The target is a putative kinase from Actinomycetospora.

Target sequence: MAEVVLVIGLQACGKTTFFRVHLGSTHVLVSKDAMPRSARHREARLIRELAAALAAGHDVCVDNTQPSAAERAGVIAAARAAGAQVVGHWWHPDLPLSLERNARRAEPVPLVGLYAASARWEEPRLDEGFDELVEHP

Starting binder sequence: PSEEHKKLAEELEEIYQAMMSIGLAMQDLYLKFRRAGRLKNAKKIEKIRDKFVRFEDEFQRFKQKFEAMQ

Predicted starting complex, target first:
């Protein structure tokens, strides 16, 4: 049974480091970061990439900075339709900390995005379709 | 880096922290307007915040470049 891990948190919360350290040798990364900001086009491509990786027999990590349940729903549905186990790893939003860490990055992301993501935050819930949720400090 | 350079870098950091505090206060106000159902006020403060944080981005880039100098 394949595993799909969603890493859920603000940018600079530590989710990318978590992927690199714990999942990078076992999970294919699927992310919208390199795509244009067209929400429908980017989501459709992301879902297609996820489905292809699962069909090829890979475990997958999805990293999209999708702070709301509505933004997570398509990924969860696609993973479950493929018969995969869905695990959410999530970090409490801490906007001041993310702003501080972002300021130290070699390539800081624009602040408007961080503020907007924080304002849209909805804590992940099992009834969204997760088989397991793991809270990070 | 010289002692003068380090002191100036500290001043830049202090200014940036003040800007971040203002940005966070605007975020809190935005959320308060939204929760109160004052959607026109929320939209107005959101636009002001977005303009402010673009200046915050610019200041951070200046600070980062200064800190990288000898």
């Amino acid at each position: 049974m394949a595993e799909v891990v969603l890493v859920i948190g603000l940018q600079a919360c530590g989710k990318t480091t978590f992927f690199r350290v714990h999942l990078g040798s076992t999970h294919v990364l699927v992310s919208k970061d390199a795509m244009p900001r067209s929400a429908r086009h980017r989501e459709a491509r992301l879902i297609r990439e996820l489905a292809a990786a699962l069909a090829a027999g890979h475990d997958v990590c999805v990293d999209n900075t999708q702070p709301s349940a509505a933004e997570r729903a398509g990924v969860i549905a696609a993973a479950r339709a493929a018969g995969a186990q869905v695990v959410g790893h999530w970090w409490h939003p801490d906007l001041p900390l993310s702003l501080e860490r972002n300021a130290r990055r070699a390539e800081p992301v624009p602040l408007v995005g961080l503020y907007a993501a924080s304002a849209r935050w909805e804590e992940p819930r099992l009834d969204e379709g997760f088989d397991e949720l793991v809270e990070h400090p | 880096p010289s002692e003068e350079h380090k002191k100036l870098a500290e001043e830049l950091e202090e200014i940036y922290q003040a800007m971040m505090s203002i940005g966070l206060a605007m975020q809190d106000l935005y959320l308060k307007f939204r929760r109160a159902g004052r959607l026109k006020n929320a939209k107005k403060i959101e636009k002001i915040r977005d303009k402010f944080v673009r200046f915050e981005d610019e200041f951070q880039r200046f600070k980062q470049k200064f800190e990288a100098m000898q």

All structures, and all gains and losses in binding, are computed rather than measured.

The L24R+R49K variant is predicted to bind the target far less avidly than the starting binder, which stays the working design. Binder L24, on the first helix, rests against target L95, P96 and L99, while binder R49, on the second, lies against target Y115. The variant cannot be placed reliably on the target. A charge in the hydrophobic patch is a plausible cause, but the two replacements are not tested separately.

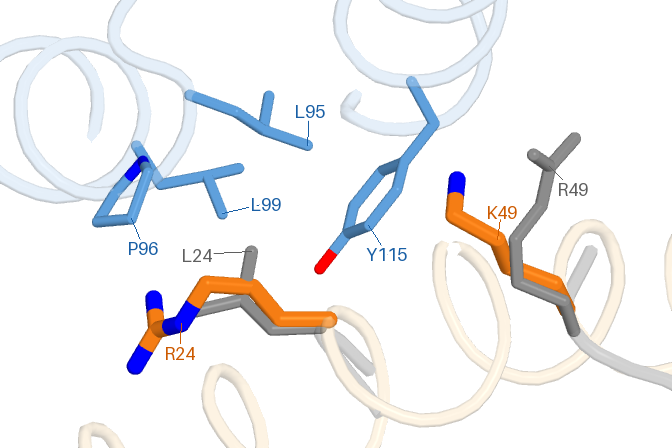
L24R+R49K laid onto the earlier pose near target L95, P96, L99 and Y115, with old side chains gray, new ones orange and target residues blue. Throughout, dashed lines are the polar contacts of just the one model drawn; only those that persist from model to model count as bonds in the text.

The predicted affinity of the G23L variant comes out far behind that of the working design. Binder G23, on the first helix, only grazes target Y115, and with leucine there no convincing complex forms. The absence of a side chain may be what leaves room for the target.

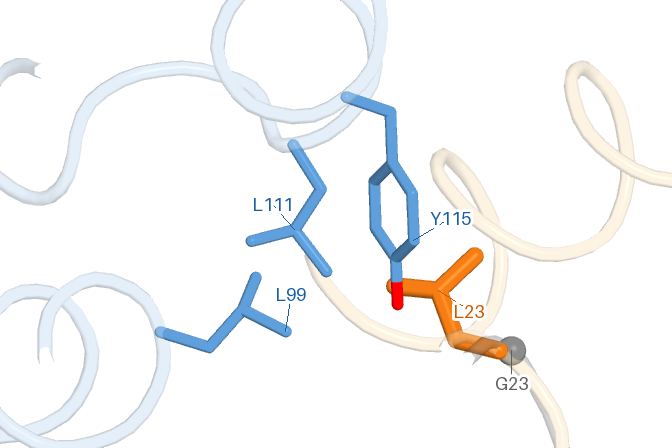
G23L laid onto the earlier pose, with target L99, L111 and Y115.

The R34L+D50M variant shows much poorer computed binding. In the working design, binder R34 hydrogen-bonds to the backbone of target A119, and binder D50 sits against target V112. Leucine's side chain cannot make that hydrogen bond, but the variant has no dependable structure to show which replacement matters.

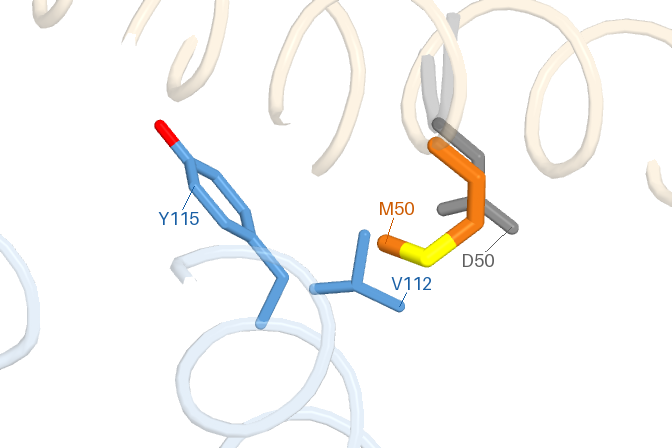
D50M from this pair laid onto the earlier pose, with target V112 and Y115.

D50M alone is expected to leave the binder holding the target far less tightly, again without a reliable binding position. It is thus enough to account for the previous loss, and the effect of R34L remains unknown. Although target V112 is hydrophobic, the space beside it may suit a short polar side chain better than a long nonpolar one.

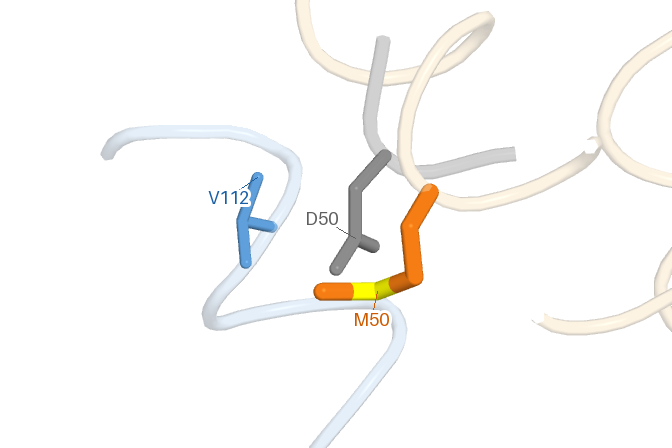
D50M beside target V112.

For E56Q, the computed effect on binding is favorable. Binder position 56, on the second helix, touches target L111 as either glutamate or glutamine, so the contacts do not explain the gain. A neutral amide of similar size probably costs less to shield from water beside a leucine than a charged carboxylate does. E56Q enters the working design.

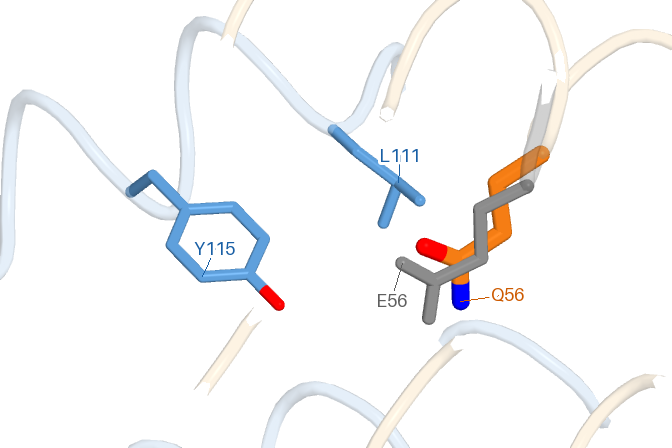
E56Q with target L111 and Y115.

L24F greatly weakens predicted binding. Binder L24 fits against target L95, P96 and L99, whereas the phenylalanine variant finds no trustworthy placement. Hydrophobicity alone seems insufficient here, and the rigid ring may be too large for the patch.

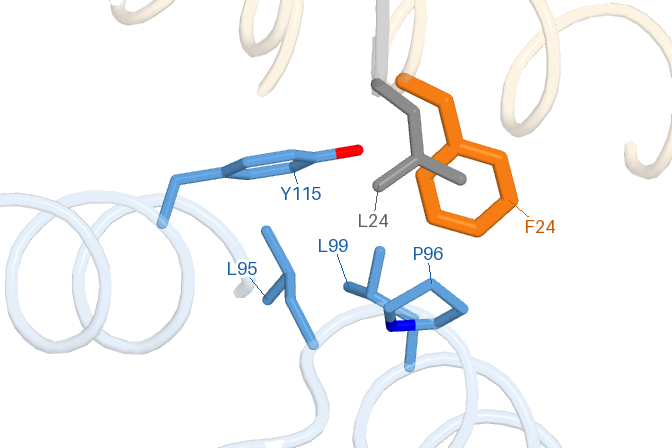
L24F with target L95, P96, L99 and Y115.

The L24I variant is expected to bind less avidly than the working design. Isoleucine keeps the contacts with target P96 and L99 but loses L95, and a new contact between binder M20 and target E100 does not make up the difference. Moving the branch closer to the backbone apparently keeps the side chain from spanning the patch, so L24 stays.

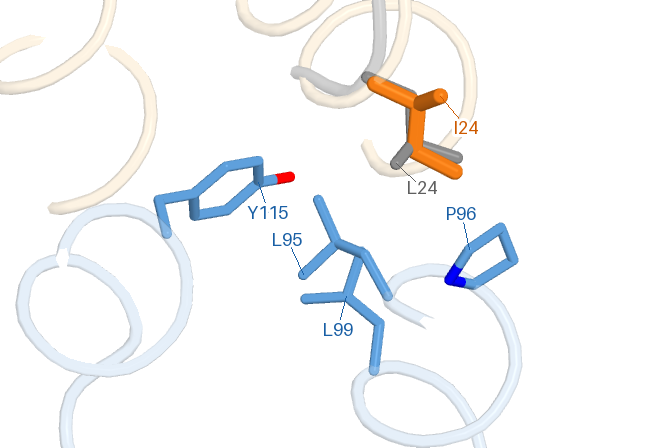
L24I with target L95, P96, L99 and Y115.

Set against the working design, the modelled affinity of the D57R variant falls far behind. Binder D57 nestles against target P110 and L111 and hydrogen-bonds to the L111 backbone, where a loop enters a helix. A carboxylate suits the exposed backbone NH groups typical of such a spot. Arginine is longer, positive and unable to accept that bond, which may be why no credible complex emerges.

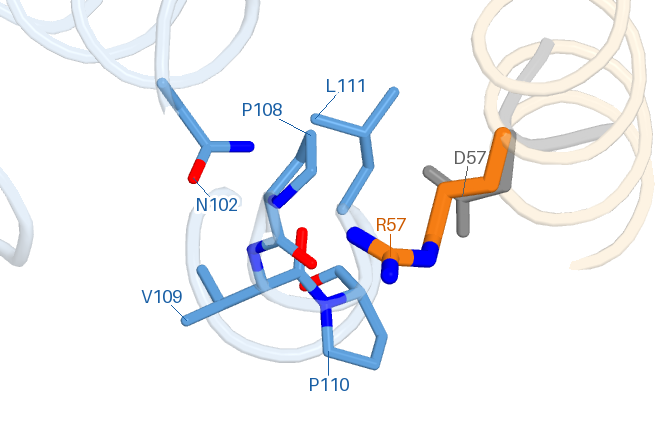
D57R laid onto the earlier pose, with target N102, P108, V109, P110 and L111.

The D50G+V53I variant shows far poorer predicted binding. Before the change, binder D50 touches target V112, and binder V53 sits among target L111, V112 and Y115. Afterward the arrangement is too uncertain to read. Glycine removes a contacting side chain and can loosen a helix, while isoleucine may crowd a tight site, and either or both could be responsible.

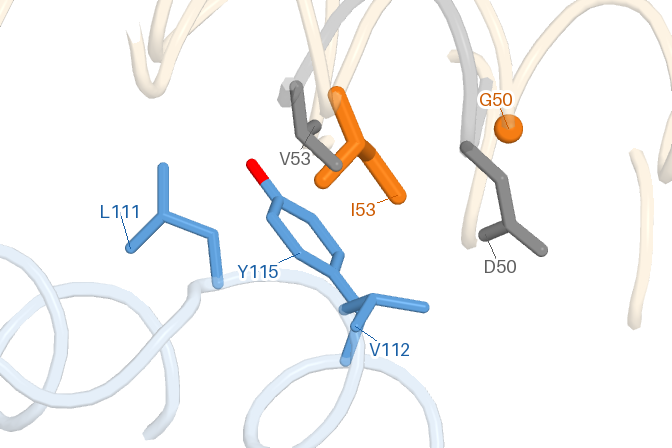
D50G+V53I with target L111, V112 and Y115.

Q27Y+R49Y is predicted to leave the binder attached much less tightly. Binder Q27 lies against target L95 and Y115 and hydrogen-bonds to the backbone of Y115, a residue that binder R49 also touches. The variant has no well-defined binding position. Two bulky rings may overfill this area and cost the hydrogen bond, though neither can be blamed individually.

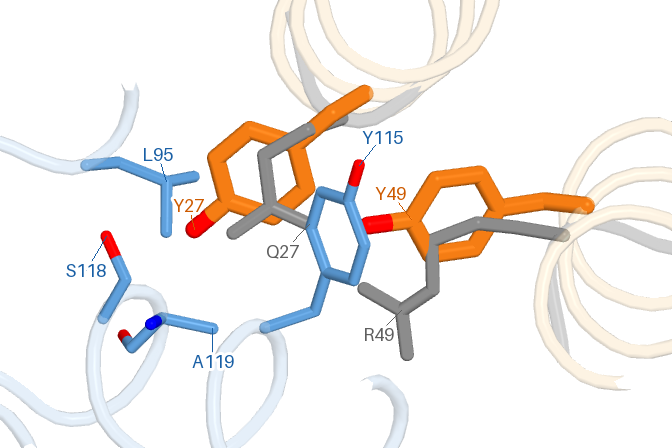
Q27Y+R49Y with target L95, Y115, S118 and A119.

For G23V+R54Y, the computed call on binding is strongly unfavorable. Binder G23 and R54 only brush target Y115 and V112, respectively, yet replacing them leaves no reliable complex. Crowding at position 23 would agree with the G23L result, but the tyrosine may also contribute.

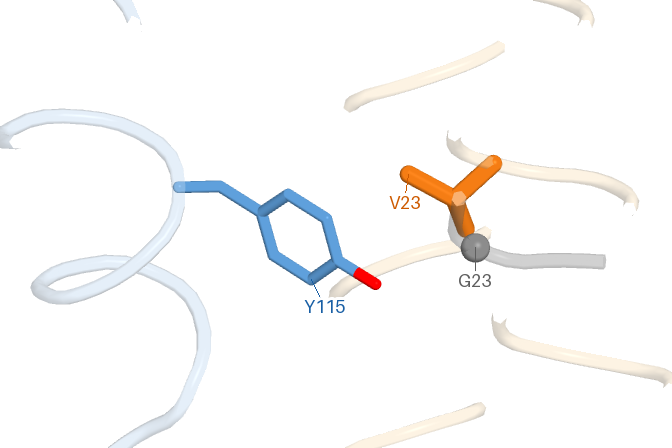
G23V beside target Y115.

Y30F improves predicted binding. The ring at binder position 30, on the first helix, meets target A119 both before and after, so the contacts offer no direct explanation. Removing the hydroxyl may spare a polar group from partial burial near the alanine methyl. Y30F joins E56Q in the working design.

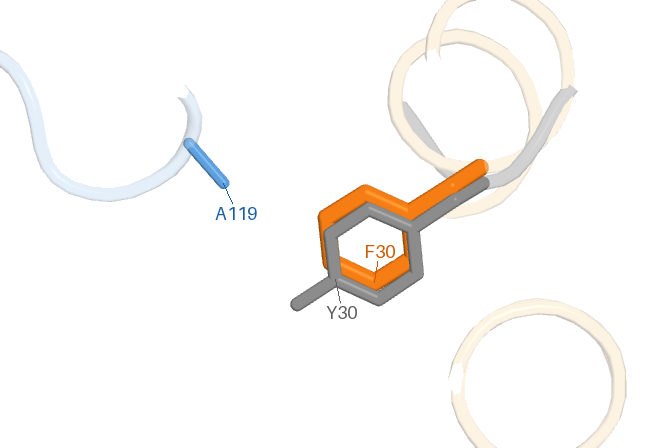
Y30F beside target A119.

The Q17K+V53A variant is predicted to bind more avidly than the working design. Binder Q17 hydrogen-bonds to target E100, whereas K17 makes no lasting contact with the target. Binder A53 retains all of valine's partners, target L111, V112 and Y115, and binder Q56 now both touches and hydrogen-bonds to Y115. The smaller alanine may let the second helix settle closer, although this variant alone cannot assign the credit. Both replacements are carried forward.

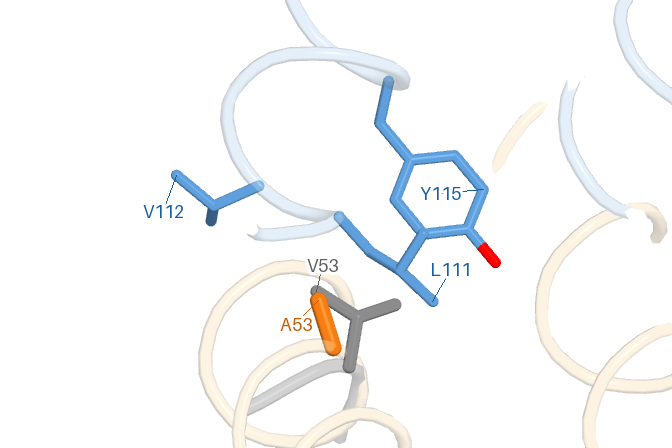
V53A with target L111, V112 and Y115.

The computed affinity of the R49S variant comes out behind that of the working design. Binder R49 lies against target Y115, but serine keeps no stable contact. Binder F30 also loses target A119, and binder Q56 no longer packs against Y115. The long arginine side chain appears to steady the interface beyond its own contact, and it is retained.

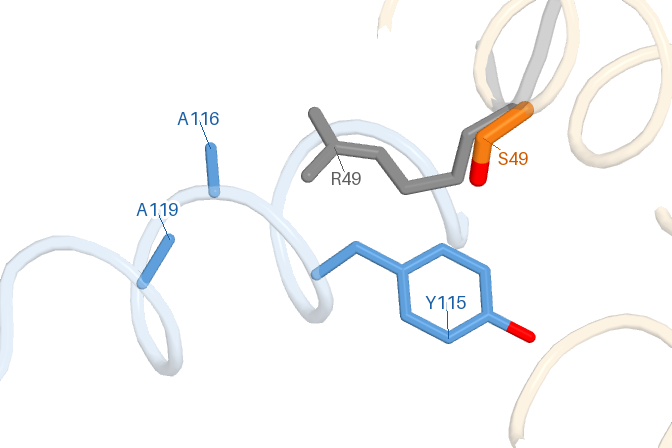
R49S with target Y115, A116 and A119.

The G23L variant, now built on the updated working design, shows much poorer modelled binding. Leucine presses against target Y115, which glycine hardly reaches, while binder Q56 loses both its hydrogen bond and its packing with that tyrosine. The added contact seems to displace better ones, supporting the idea that this space needs to stay open.

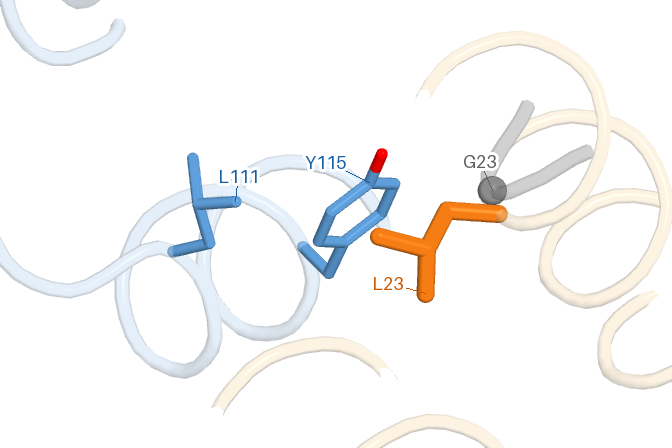
G23L with target L111 and Y115.

M20L+Q56I is expected to leave the binder gripping the target less tightly. Binder L20 touches target L99 just as methionine does. Binder I56 keeps target L111 but gives up the packing and hydrogen bond with Y115, and binder A53 loses target V112. These changes point toward the missing amide at position 56, though a cost from M20L cannot be excluded. Neither replacement is kept.

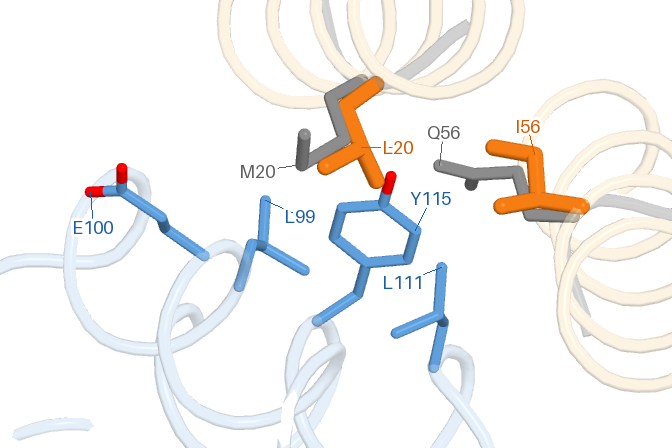
M20L+Q56I with target L99, E100, L111 and Y115.

For K17Q, the predicted effect on binding is about neutral. Restoring glutamine recovers the hydrogen bond to target E100, but binder E13 now lies close to that same negative charge, and the two effects may offset each other. Since position 17 makes little difference, the earlier gain from Q17K+V53A appears to belong to V53A. The working design keeps K17.

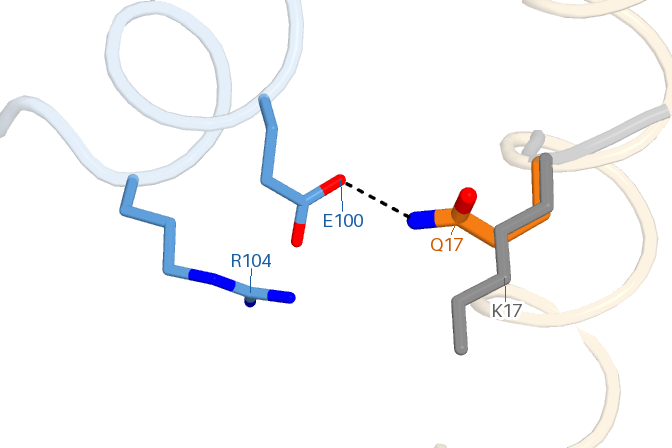
K17Q with target E100 and R104.

The best design overall carries Q17K+Y30F+V53A+E56Q. It is predicted to bind far better than the starting binder, and its interface is modelled with confidence.

Final sequence: PSEEHKKLAEELEEIYKAMMSIGLAMQDLFLKFRRAGRLKNAKKIEKIRDKFARFQDEFQRFKQKFEAMQ

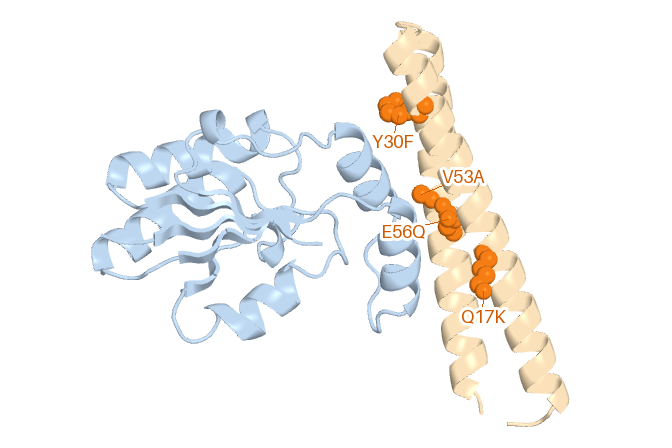
The whole final complex, with the target pale blue, the binder pale orange and the side chains of Q17K+Y30F+V53A+E56Q as orange spheres.

The predictions favor a binder whose two helices fit closely around target L111, V112 and Y115 and cover the neighboring patch of L95, P96 and L99. Near target Y115, they prefer glycine at binder position 23, a small alanine at 53, a neutral, hydrogen-bonding glutamine at 56 and a long arginine at 49. On the hydrophobic patch, leucine at binder position 24 does better than isoleucine or phenylalanine, with binder M20 alongside it on target L99. Against target A119, phenylalanine is preferred to tyrosine at binder position 30. Binder Y16 and L31 add packing on target A103 and A119, respectively, but are untested.

The favored design also hydrogen-bonds to the target backbone through binder Q27, R34, D57, Q60 and Q64. Of these, only D57 is replaced on its own, and the result supports keeping aspartate there, as the methionine result does at binder position 50. Binder position 17 accepts either lysine or glutamine. The predictions argue against bulk at binder position 23, a change of shape at 24, a short side chain at 49, a long hydrophobic one at 50 and a long positive one at 57. Their gains come from trimming side chains or removing a charge while keeping the central contacts intact.